User: A site on the DUF1311 domain-containing protein from Bradyrhizobium mixes aromatic rings and methionine with charged side chains. How can a binder cover the greasy parts while satisfying the polar ones?

The target is: MRLRFWVAGPALVLLEGFLGGAALAAEECQAKSTSMDDIVVALNAAPGCERAMKQFEACAYGASGDVQFGEVVEKKCEADFIGQLQPPQKLSYQRELRVCDQKYRSKSGTMYISATAFCRAEVAQRYSQRALKAGRAGR

The starting 89-residue minibinder is: MSEKNMKIALYWFKKLLKMGVPHDDVDEISHLLEKVLKGEEVSDEEVERTFELLLKNLPEEVIEEFLEVIKEINPEVYEEFMKLVEKEE

Predicted structure:
């Protein structure tokens, strides 16, 4: 029943150079070493929320250390919007963070811990993106 | 597992979760990928089971991307997947 599966095979040959680099096209971690301190330095050195998020993706362990890295990124993103939120919006932001904290509560394992940290950072990133776009549009 | 291979595993783990794949299916798919990345032996039954889960949960384009990763790491496991792809007409 998957006729598109067979038709797509020849088209993938034309895209081989593009698709083969998915893991190789990832942004390089700018930390001086794999130590947590050096990764935190790299995250803080990133200019703004979007660059910090890309560094988080590049530097992440896939383990509990990612909680600390995610918190650094959350703070960098929050700098763009947290002072501008009205009380209802602040409650919504806090609720979205709690959704992340509860999303995988029935699962165990270090990759679920990492996924939670990314979920939280991505909430902050979305709020940052909206705040930055609203500032551009209002100017 | 190497730093590069951990990043590949984490990328796919998060991607599957974001696509709404049931968490137990994410665990099974990720387990096979981790075994491949670690260079551990993978049985024909594990390949067949994982292929069933890929078909159940993912669009063709994403399955092809996943199999390209397998090909780069372990061509023998990739060939086993491709036997199943050919049967899926």

Model: It approaches mainly through helices 1 and 2. All structures and outcomes here are computed predictions, so real binding may differ. Each variant is compared with the baseline, the best design so far, and all mutations are in the binder.

User: Ala9 in helix 1 grazes target Met111. What does Ala9 to Trp do?

Model: Predicted binding is greatly reduced, and no reliable pose emerges. There is probably too little room for an indole.

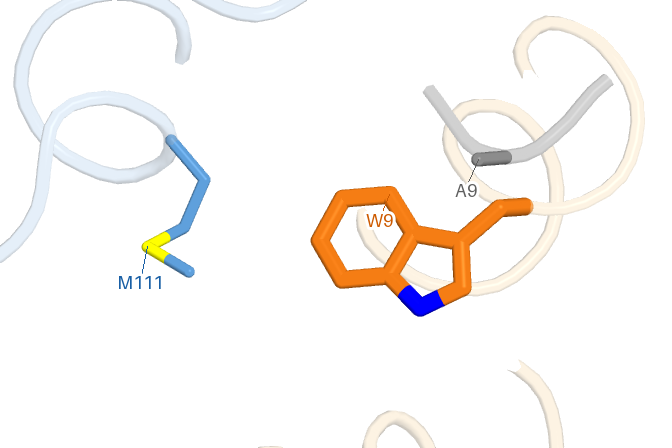
Ala9 to Trp beside target Met111, with the old side chain gray, the new one orange and the target blue. Only one of the repeated predictions is pictured each time, with dashes for its possible hydrogen bonds; the text follows the consensus of the predictions, so the two can differ.

User: Glu60 in helix 4 rests against target Arg4 and Phe5. What about Glu60 to Phe?

Model: Predicted binding is essentially unchanged. The pose shifts and the ring meets target Trp6, perhaps an even trade of contacts. Glu60 stays.

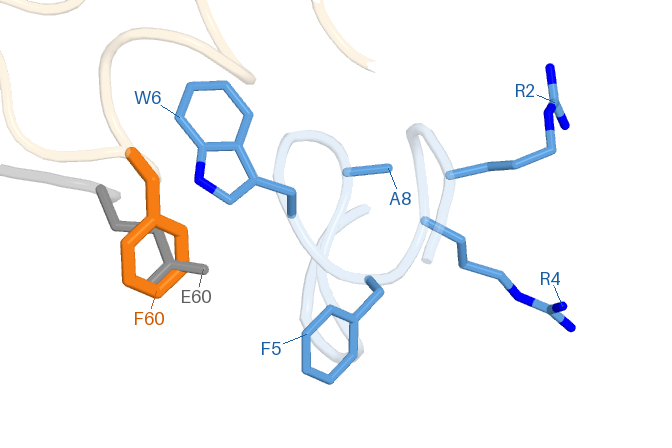
Glu60 to Phe near target Arg4, Phe5 and Trp6.

User: And Leu55 to Glu, at a helix 3 position with no consistent target contact?

Model: The variant is predicted to bind about as well. Glutamate finds no partner either, and the baseline stands.

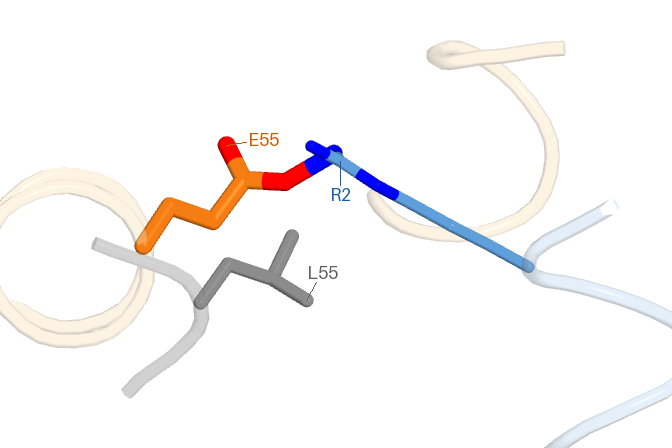
Leu55 to Glu, shown with target Arg2.

User: Phe13 in helix 1 lies against target Met111 and Tyr112. What if Phe13 to Trp comes with Leu55 to Val, which replaces that unengaged leucine?

Model: Predicted binding is sharply reduced, with no dependable placement. The larger ring may crowd its neighbors, though the two mutations are not separated here.

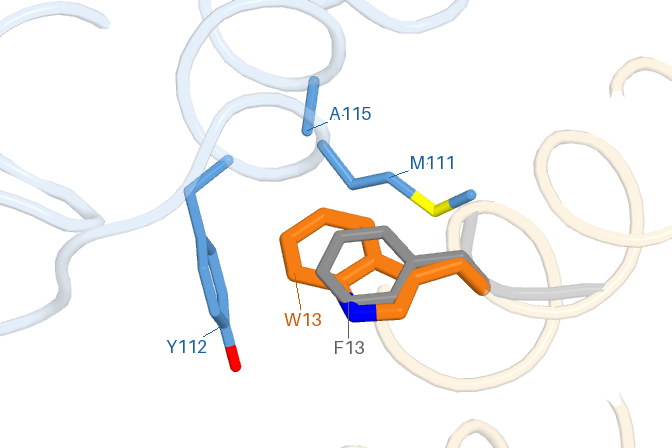
Phe13 to Trp, overlaid on the earlier pose, with target Met111, Tyr112 and Ala115.

User: Lys14 in helix 1 touches target Phe118. How does Lys14 to Arg fare?

Model: Predicted binding is improved, and Arg14 enters the baseline. It keeps the Phe118 contact and adds a salt bridge to target Glu122, while binder Leu10 gains target Ala60. Arginine's reach and broad charged tip likely let it serve both ring and carboxylate.

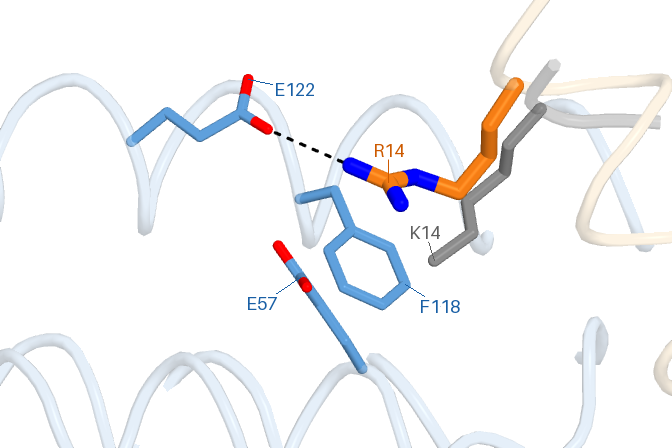
Lys14 to Arg among target Glu57, Phe118 and Glu122.

User: His23 in helix 2 contacts target Tyr104 and Lys107, and its backbone hydrogen-bonds to target Tyr112. What follows from His23 to Tyr?

Model: This variant is predicted to bind more tightly and becomes the baseline. Tyrosine preserves those contacts and adds a hydrogen bond to the backbone of target Lys103. Its polar tip seems to suit this spot.

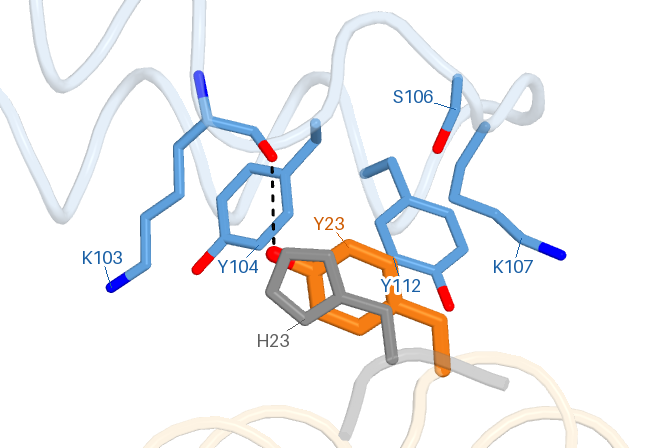
His23 to Tyr with target Lys103, Tyr104, Lys107 and Tyr112.

User: Glu3, early in helix 1, sits against target Thr34. What about Glu3 to Ile?

Model: Predicted binding is improved, so Ile3 is carried forward. It touches the same threonine, whose methyl group may pair better with hydrocarbon than with a charged side chain.

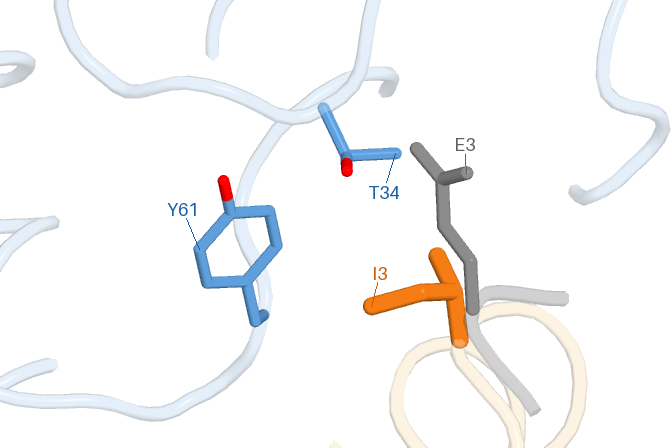
Glu3 to Ile near target Thr34 and Tyr61.

User: Glu89, at the binder's tail, touches target Arg4. Does Glu89 to Gln matter?

Model: Predicted binding is about unchanged, and Glu89 stays. Glutamine has no lasting contact, suggesting that this interaction contributes little.

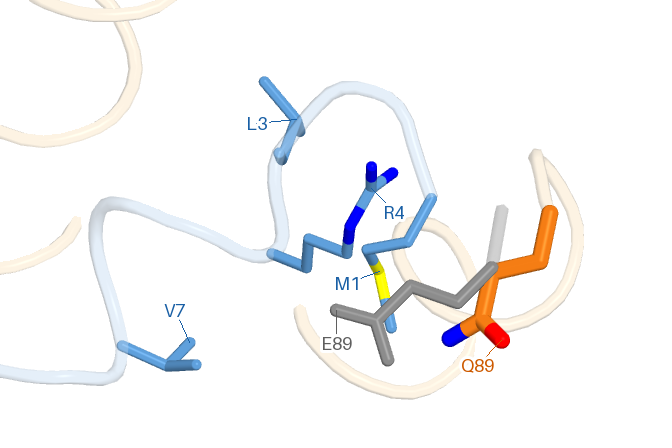
Glu89 to Gln with target Met1, Leu3, Arg4 and Val7.

User: What does Phe13 to Arg do, where the ring meets target Met111 and Tyr112?

Model: The variant is predicted to bind far more weakly and has no convincing pose. This nonpolar patch probably favors phenylalanine's size and shape, and burying a charge there would be costly.

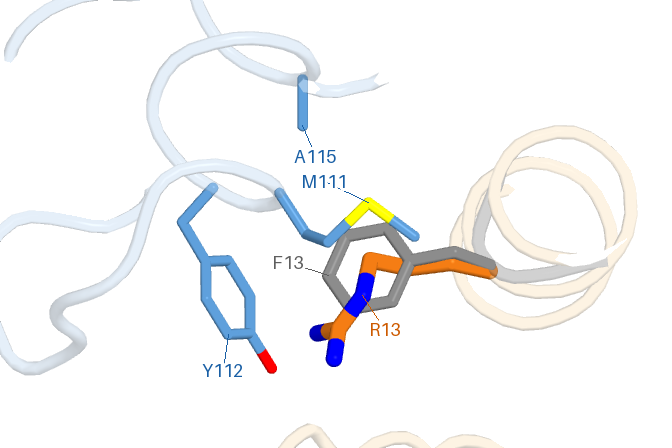
Phe13 to Arg, overlaid on the earlier pose, with target Met111, Tyr112 and Ala115.

User: Leu17 in helix 1 leans on target Tyr104. How about Leu17 to Asn?

Model: Predicted binding is strongly reduced, and the binder's placement becomes uncertain. A polar amide is likely a poor substitute for leucine against an aromatic ring.

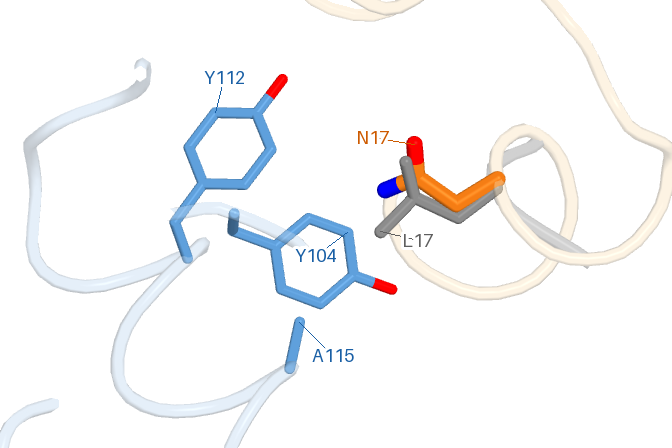
Leu17 to Asn, overlaid on the earlier pose, with target Tyr104, Tyr112 and Ala115.

User: Tyr23 touches target Tyr104 and Lys107 and hydrogen-bonds with target Lys103 and Tyr112. What happens with Tyr23 to Phe?

Model: Predicted binding is greatly reduced. Its other contacts survive, but the Lys103 bond goes with the hydroxyl. Elsewhere, binder Lys7 loses target Cys59 and binder Glu60 loses target Leu3. A wholly nonpolar side chain may be ill suited to position 23.

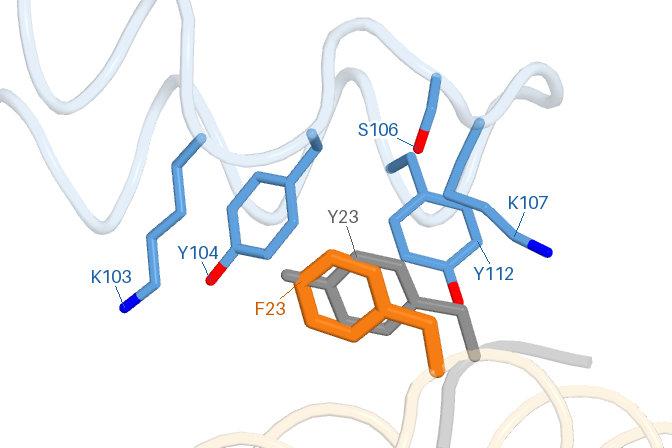
Tyr23 to Phe with target Lys103, Tyr104, Lys107 and Tyr112.

User: Leu10 in helix 1 nestles among target Ala60, Tyr61, Gly62 and Met111. And Leu10 to Val?

Model: It is predicted to bind more weakly. Valine retains only Met111, the pose shifts, and binder Lys7 loses target Cys59. The shorter side chain apparently cannot reach the target loop.

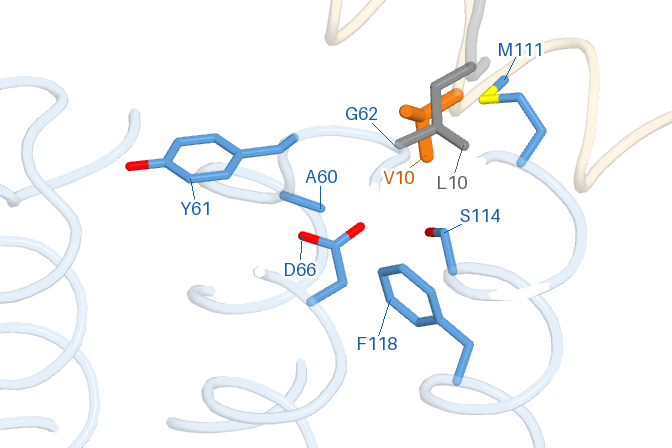
Leu10 to Val among target Ala60, Tyr61, Gly62 and Met111.

User: Arg14 engages target Phe118 and Glu122. What comes of Arg14 to Gln?

Model: Much weaker binding is predicted. The salt bridge disappears and glutamine only brushes Phe118. Binder Met6, Lys7 and Leu10 also lose target Tyr61, Cys59 and Met111, respectively. A long, positive side chain here may help seat the whole helix.

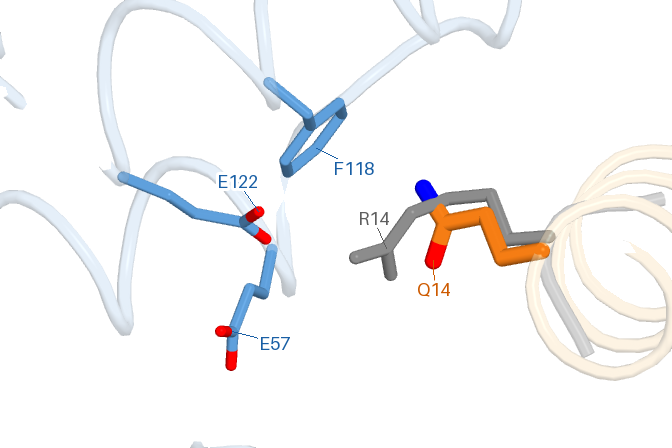
Arg14 to Gln beside target Glu57, Phe118 and Glu122.

User: Asp27 in helix 2 forms a salt bridge with target Lys107, and both touches and hydrogen-bonds to target Tyr112. What about Asp27 to Ala?

Model: Predicted binding is sharply reduced. The binder adopts a different pose, with alanine against target Met111 and Tyr112. The carboxylate's two polar links probably help fix the orientation.

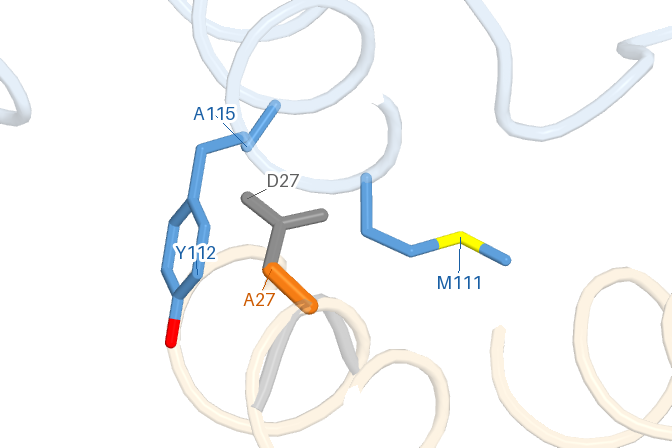
Asp27 to Ala, with the old binder overlaid on the new pose, near target Met111, Tyr112 and Ala115.

User: And Asp27 to Val, starting from those same links to target Lys107 and Tyr112?

Model: This is also predicted to bind far more weakly, with no trustworthy pose. Valine is close in size but can form neither polar link, which points to aspartate's chemistry as the requirement.

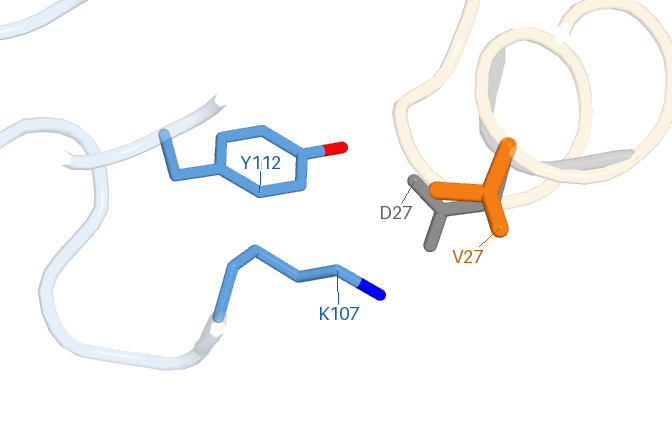
Asp27 to Val, overlaid on the earlier pose, with target Lys107 and Tyr112.

User: The baseline still has Tyr23 contacting target Lys103, Tyr104, Lys107 and Tyr112, while Met82 in helix 5 has no regular partner. What do Tyr23 to Glu and Met82 to Leu do together?

Model: Predicted binding is roughly unchanged, so neither is kept. Glu23 lies against target Tyr104, Lys107 and Tyr112, retaining the backbone bond to Tyr112. Leu82 stays unengaged, and binder Glu65 gains target Phe18. The Lys103 bond thus appears dispensable: another polar residue may serve, although compensation by Leu82 cannot be excluded.

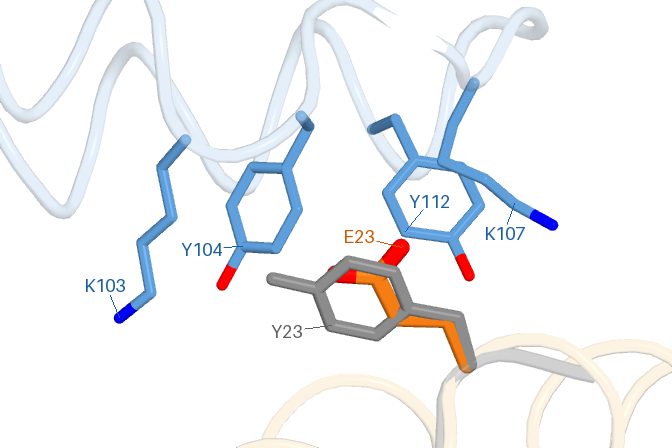
Tyr23 to Glu with target Lys103, Tyr104, Lys107 and Tyr112.

User: Neither Tyr11 in helix 1 nor Val77 in helix 5 consistently meets the target. How does Tyr11 to Lys with Val77 to Ile fare?

Model: Predicted binding is improved, and both join the baseline. Neither new residue holds a target contact, though binder Lys7 gains target Tyr61. The contacts offer no direct explanation, and neither mutation can be credited alone.

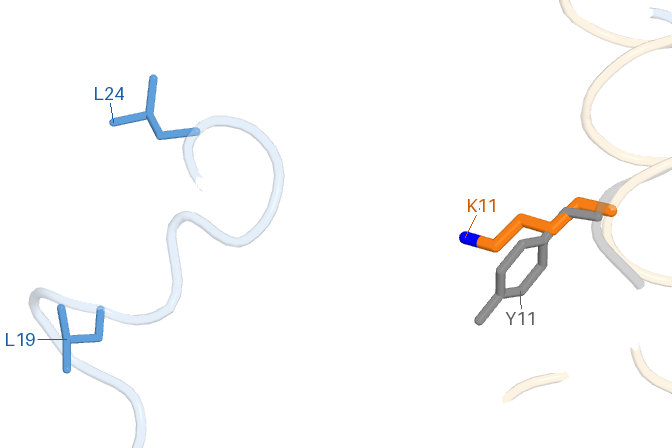
Tyr11 to Lys, shown with target Leu19 and Leu24.

User: Leu55 now touches target Leu3, while Lys87 in helix 5 has no stable contact. What about Leu55 to Val with Lys87 to Ala?

Model: Predicted binding is effectively unchanged, and the baseline stands. Neither replacement engages the target, so leucine's contact seems to matter little.

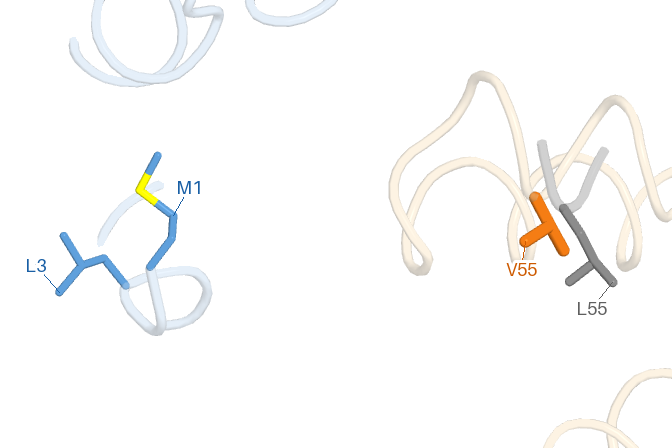
Leu55 to Val near target Met1 and Leu3.

User: Which design is best overall?

Model: It combines Glu3 to Ile, Tyr11 to Lys, Lys14 to Arg, His23 to Tyr and Val77 to Ile. It is predicted to bind far more tightly than the start, with a confidently modelled interface.

Its sequence is: MSIKNMKIALKWFRKLLKMGVPYDDVDEISHLLEKVLKGEEVSDEEVERTFELLLKNLPEEVIEEFLEVIKEINPEIYEEFMKLVEKEE

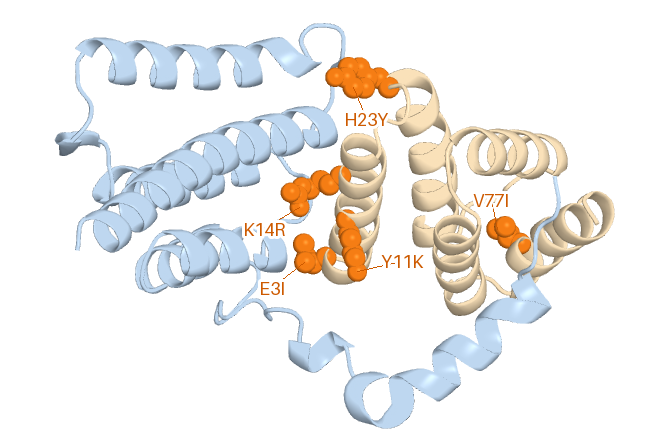
The final complex, with the target pale blue, the binder pale orange and the mutated side chains as orange spheres.

User: What does this target want from a binder?

Model: The predictions favor a closely fitted hydrophobic face on helix 1: Ile3 against target Thr34 and Tyr61, Leu10 reaching the target's Ala60 to Gly62 loop, Phe13 on target Met111 and Tyr112, and Leu17 on target Tyr104.

Around that face, they favor matched polar groups. Binder Arg14 spans target Phe118 and Glu122, and binder Asp27 links target Lys107 and Tyr112. Position 23 appears to need a side chain that packs while offering a polar end, such as tyrosine or possibly glutamate. Binder positions 55, 60 and 89 tolerate some change.

The predictions argue against great bulk at position 9 and probably 13, a shorter residue at 10, a positive charge at 13, a small polar residue at 17, a bare phenyl ring at 23, and removing the charge at 14 or 27.